# A nanobody interface on an SGNH/GDSL hydrolase

A leucine projects from a surface loop, beside a cluster of acidic side chains, on the target, an SGNH/GDSL hydrolase family protein from Enterobacterales. The binder is a 113-residue nanobody modelled against this site. All structures and changes in binding are computed, and none is confirmed by measurement.

Target sequence: MEYIHSYLKGGSWFTLGDSITERGWYQPIVAENLGLAHWTNYGIGGTCIAQKNEHDNSAICLRYKTMGEDPDLITIWGGGNDFGFNFGSEGGTEIGDRNDKTSLTFYGAMDLLLTGVIKKYPLARVGFCCYDTRFNCAWS

Starting binder: DVQLQASGGGSVQAGGSLRLSCVASQNISPDKKMGWYRQVPGSQRERVALINSRGTDYAGSVEGRFTISRDNAKNSIYLQMNNLKPEDSAVYYCRALAGGVYWGQGTQVTVSS

A model of the two together, with the target as the first chain:
Amino acid sequence: MEYIHSYLKGGSWFTLGDSITERGWYQPIVAENLGLAHWTNYGIGGTCIAQKNEHDNSAICLRYKTMGEDPDLITIWGGGNDFGFNFGSEGGTEIGDRNDKTSLTFYGAMDLLLTGVIKKYPLARVGFCCYDTRFNCAWS
Amino acid sequence: DVQLQASGGGSVQAGGSLRLSCVASQNISPDKKMGWYRQVPGSQRERVALINSRGTDYAGSVEGRFTISRDNAKNSIYLQMNNLKPEDSAVYYCRALAGGVYWGQGTQVTVSS
């Protein structure tokens, strides 16, 4: 049996996202490759990064607040529902402006999400991946 | 493999202070997460204080009373514990995330009222 050693071997992992994350298919593979000891799945299907409206409490940009303590790694995989199937004003989310600070636009929600996660988990490694070619994966 | 040696525990009356030390057997880069956890019998280990090059992180129950620090030249981290309370009594463990998770042996802290 071959092991891939990593900085994160033995660490704990929070996976925040939508249905891709909720399914739980990628976590065992990634955990084996990185040697992670445990993951907690915070994926919820059908959810967007931004709020679909002011009553949408399921948005990823708000849900990070419900996550537990002391992760070593946090990954956020989202954006597919924000932009997939033309979610715009009809039931998805508005893209907004890069300077937005509202959870009701994609750019505003992204700012709130990434700023909030880094503030809540200052010592965790944070990776973000968006399922839209306009927004590549990023790591902290 | 990294070996961690924790020391500095003891008995103290409430309101007192203790300083814990954790020495690593080899150099650990400042960007790696190190810290202190504690455990009472029958409970899970709980986070106390963590440190890396980006900053520090404290459990709410110890914030303002405990201070974690790092001396890279000595391959060591420290925990200054002030205004100790009986609920701080536990075995304290140091931990490093440095190409794996490594734990030190515990050091007992006992705070009497």

Each mutant is compared with the baseline, the best design up to that point. Numbering is sequential along each chain and follows no antibody scheme. All replacements are in the binder.

## CDR1 and CDR2 at the target loops

Provided Lys33 to Met in CDR1 and Arg54 to Trp in CDR2 are both present, the binder's hold is predicted to loosen sharply. In the baseline, Lys33 forms salt bridges with target Asp70 and Asp72, while Arg54 hydrogen-bonds to the backbone of target Leu123 and Ala124. The mutant cannot be placed reliably. Losing the salt bridges is a plausible cause, but the two replacements cannot be separated.

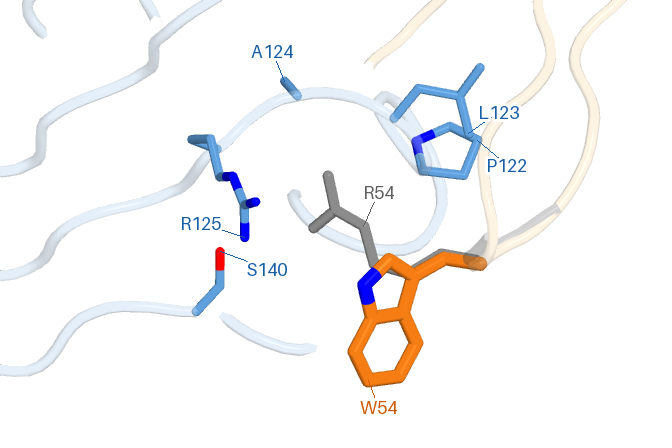
Arg54 to Trp is laid onto the baseline pose near target Leu123, Ala124 and Arg125, with the old side chain gray, the new one orange and target residues blue. Dashes in these pictures mark polar contacts in a single prediction; only those that persist from model to model count as bonds in the text.

Our model suggests that Leu50 to Lys in CDR2 severely hinders recognition of the target. Leu50 rests against target Leu123, whereas the mutant has no dependable pose. A charge is probably poorly accommodated against this hydrophobic side chain, despite the acidic residues nearby.

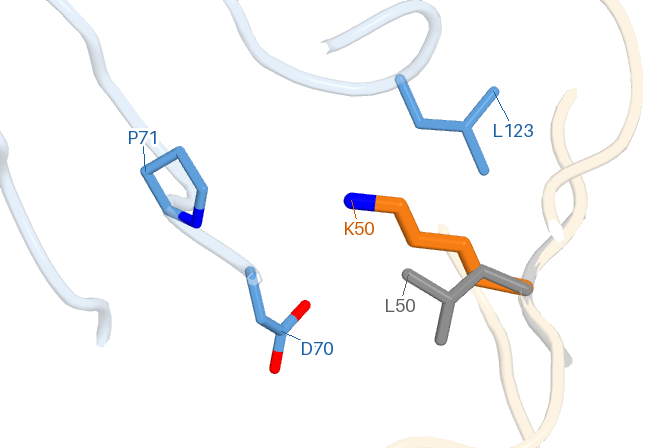
Leu50 to Lys is laid onto the baseline pose beside target Asp70, Pro71 and Leu123.

Leu50 to Met appears to improve predicted binding, and this mutant becomes the baseline. Methionine only grazes target Asp70 and Leu123, but binder Asn52 and Gly100 gain hydrogen bonds to the target backbone at Leu123 and Lys9, respectively. Some contacts disappear, including the bond from binder Lys33 to target Pro71. A flexible, uncharged side chain may let the surrounding loops settle more favorably.

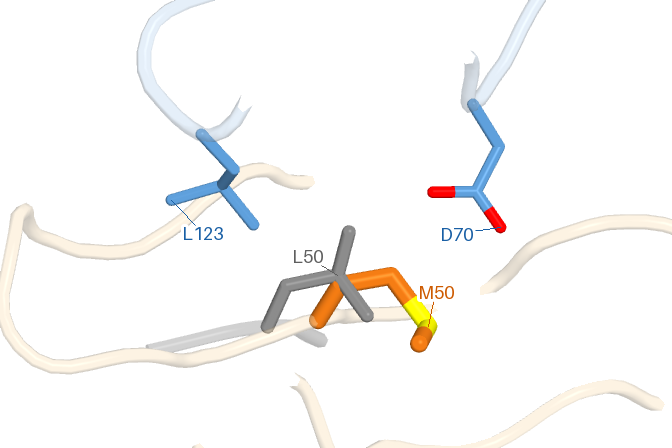
Leu50 to Met is shown with target Asp70 and Leu123.

## The helix-facing edge and the CDR2 flank

Lys32 to Phe in CDR1, together with Gly100 to Gln in CDR3, is expected to benefit binding, and both are carried forward. Lys32 contacts target Tyr7, while Phe32 covers both Ser6 and Tyr7, plausibly because a ring offers this helix a broader surface. Gln100 loses the backbone hydrogen bond to target Lys9 and only brushes Lys9 and Gly10. Neither replacement can be credited alone.

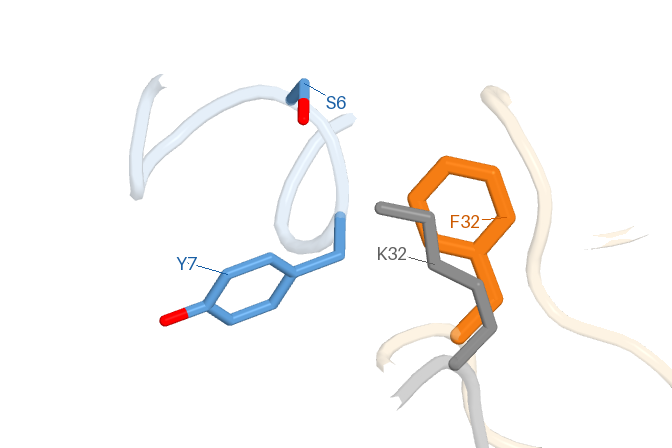
Lys32 to Phe is shown with target Ser6 and Tyr7.

For Ile51 to Leu in CDR2, the predicted outcome is a loss of affinity, so isoleucine stays. Both side chains scarcely reach target Leu123. Elsewhere some contacts form, but binder Phe32 loses its packing against target Tyr7, and binder Asn52 and Arg54 lose hydrogen bonds to target Leu123 and Ser140. Moving the side-chain branch may disturb how CDR2 sits.

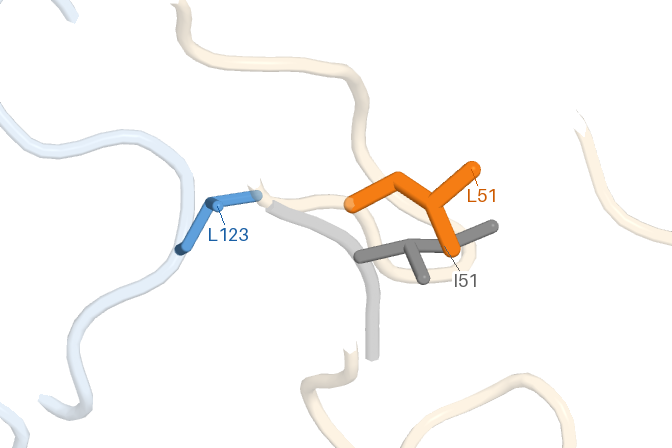
Ile51 to Leu is shown with target Leu123.

With Arg54 to Lys in place, the modelled hold on the target tightens, and the replacement joins the baseline. Lysine keeps the hydrogen bond to target Ser140, adds one to the backbone of target Ala124 and lies against target Arg125. Its positive charge remains close to that arginine, so better fit is a likelier explanation than relief of repulsion.

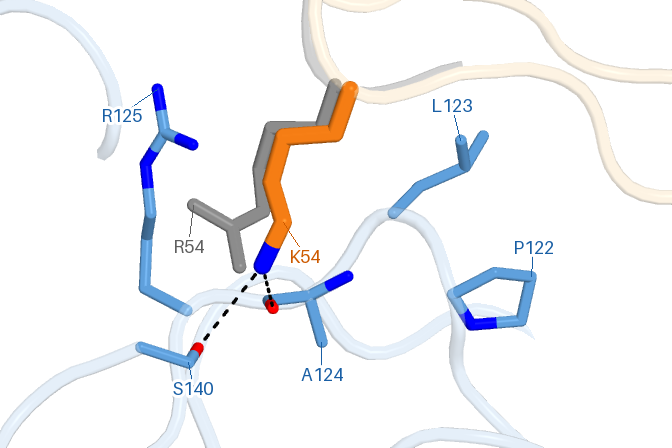
Arg54 to Lys is shown with target Leu123, Ala124, Arg125 and Ser140.

Our model suggests that Ser29 to Pro in CDR1, combined with Thr56 to Met in CDR2, enhances recognition, and both are retained. Position 29 has no stable target contact in either form, and position 56 only skims target Pro122 and Leu123 before and after. The contacts do not explain the gain.

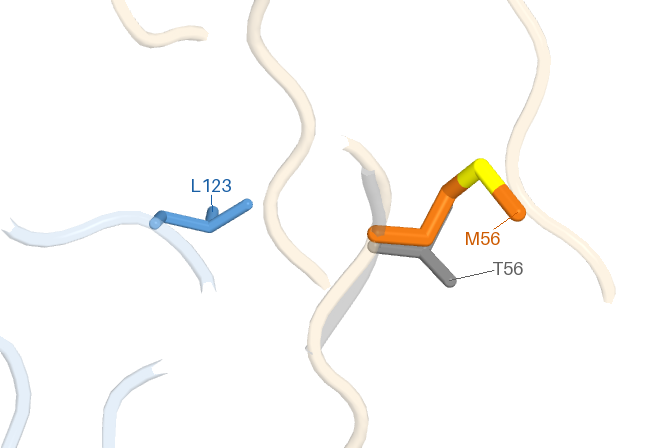
Thr56 to Met is shown with target Leu123.

## The acidic loop and its surroundings

Lys33 to Arg appears to impair predicted binding greatly, and lysine is kept. Arginine preserves the salt bridges to target Asp70 and Asp72 and the contact with target Leu123. However, binder Arg95 loses its salt bridge to Asp70, while framework Arg47 gains one. The bulkier guanidinium group may upset the arrangement of charges around this aspartate.

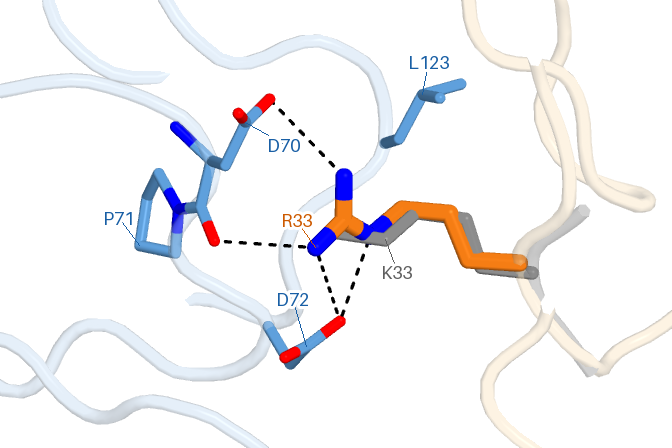
Lys33 to Arg is shown with target Asp70, Pro71, Asp72 and Leu123.

Phe32 to His is expected to be about neutral for binding, leaving the baseline unchanged. Histidine still lies against target Ser6 and Tyr7 and adds a hydrogen bond to the Ser6 backbone. That bond may only repay the cost of removing water from a more polar ring.

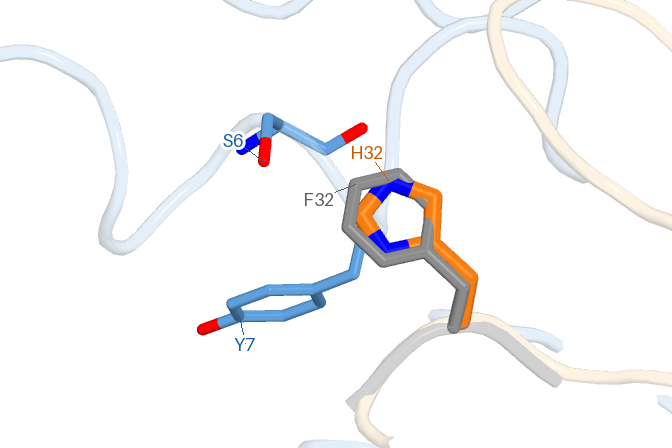
Phe32 to His is shown with target Ser6 and Tyr7.

For Met56 to Thr, the prediction is essentially no change in affinity, and methionine remains. Either residue makes only glancing contact with target Pro122 and Leu123. Because this reversion leaves binder Pro29 in place, it points to the proline as the source of the earlier gain, perhaps through stiffening of CDR1.

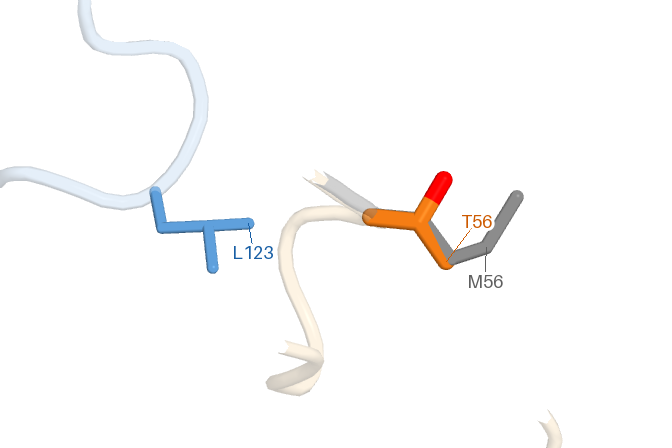
Met56 to Thr is shown with target Leu123.

## The CDR3 face

Provided Arg95 to Ser is present, the binder's hold is predicted to weaken greatly, so arginine stays. Arg95 pairs with target Asp70 in the baseline, and the mutant yields no trustworthy pose. Serine is short and uncharged, so the missing salt bridge is the probable cause.

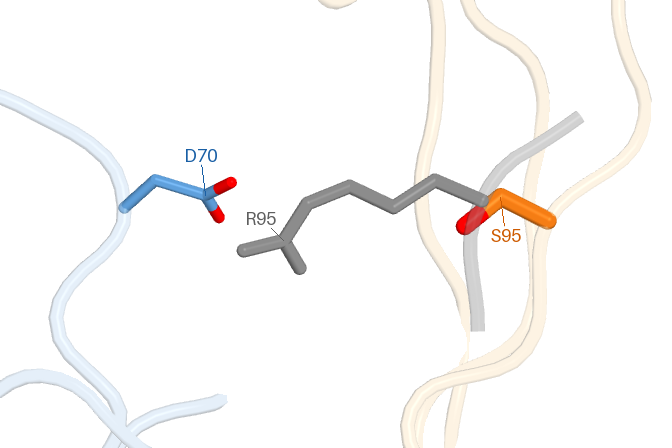
Arg95 to Ser is shown with target Asp70.

Our model suggests that Leu97 to Asn strongly hinders recognition, and it is not adopted. Leucine fits against target Gly10, Gly11 and Asp72, whereas asparagine trades those contacts for a hydrogen bond to the backbone of target Lys9. The glycines leave backbone exposed, and nonpolar cover there seems worth more than the polar bond.

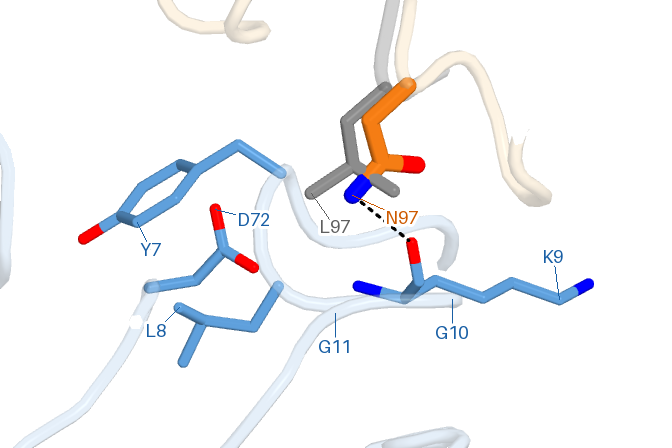
Leu97 to Asn is shown with target Tyr7 through Gly11 and Asp72.

## The rim of the interface

Phe32 to Tyr appears to have little effect on predicted binding, and phenylalanine is kept. Tyrosine maintains the packing against target Ser6 and Tyr7 and adds a hydrogen bond to Ser6. As with histidine, this suggests that ring contact matters more here than added polarity.

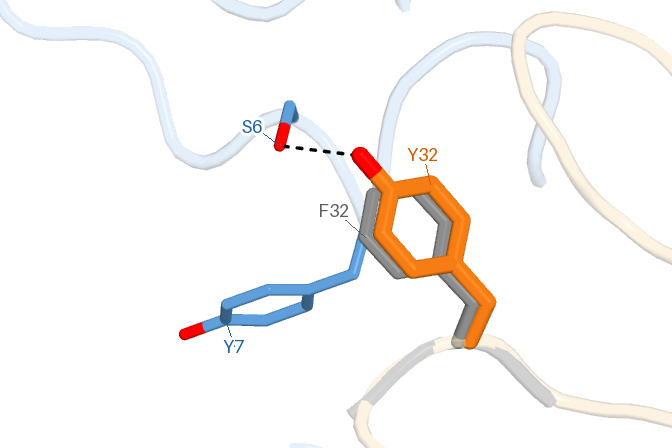
Phe32 to Tyr is shown with target Ser6 and Tyr7.

Gly55 to Asp in CDR2 is expected to be highly detrimental to binding, and the baseline stands. Glycine hardly reaches target Leu123, while aspartate presses against target Pro122. A carboxylate may be poorly solvated beside that nonpolar ring, or the CDR2 turn may need glycine's backbone freedom.

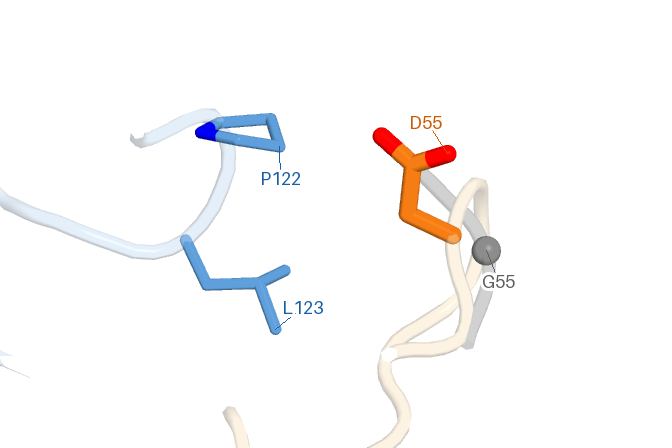
Gly55 to Asp is shown near target Pro122 and Leu123, with the old binder laid onto the new pose.

For Ile51 to Val, the predicted affinity is about unchanged, and isoleucine remains. Both residues have only marginal contact with target Leu123. Valine shares the beta branching that leucine lacks, which may explain why it is tolerated.

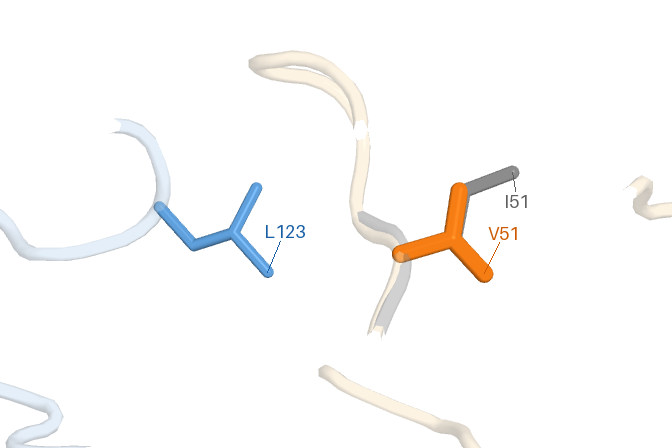
Ile51 to Val is shown with target Leu123.

## The whole interface

The best design carries Ser29 to Pro, Lys32 to Phe, Leu50 to Met, Arg54 to Lys, Thr56 to Met and Gly100 to Gln. It is predicted to bind far better than the starting nanobody, and its interface is modelled with confidence.

Final binder: DVQLQASGGGSVQAGGSLRLSCVASQNIPPDFKMGWYRQVPGSQRERVAMINSKGMDYAGSVEGRFTISRDNAKNSIYLQMNNLKPEDSAVYYCRALAGQVYWGQGTQVTVSS

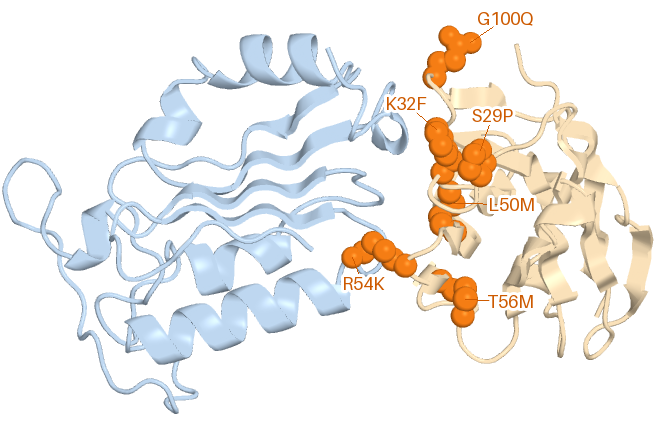
The final complex is shown with the target pale blue, the binder pale orange and side chains that differ from the start as orange spheres.

The predictions favor a binder that meets the target's acidic loop with precisely placed positive charges. Binder Lys33 pairs with target Asp70 and Asp72, Arg95 with target Asp70, and Arg47 with target Glu69, while binder Tyr37 adds a hydrogen bond to Asp70. Around target Leu123, where binder Asn52 and Asp57 make contact, they favor a flexible nonpolar residue at binder position 50, a beta-branched one at 51, lysine at 54 and glycine at 55.

Elsewhere, the predictions favor leucine at 97 over the target's glycines and, more tentatively, proline at 29. Any of the tested aromatic rings serves at 32, and position 56 accepts threonine or methionine. They argue against lysine at 50, aspartate at 55, serine at 95 and asparagine at 97, and even against the conservative choices of arginine at 33 and leucine at 51.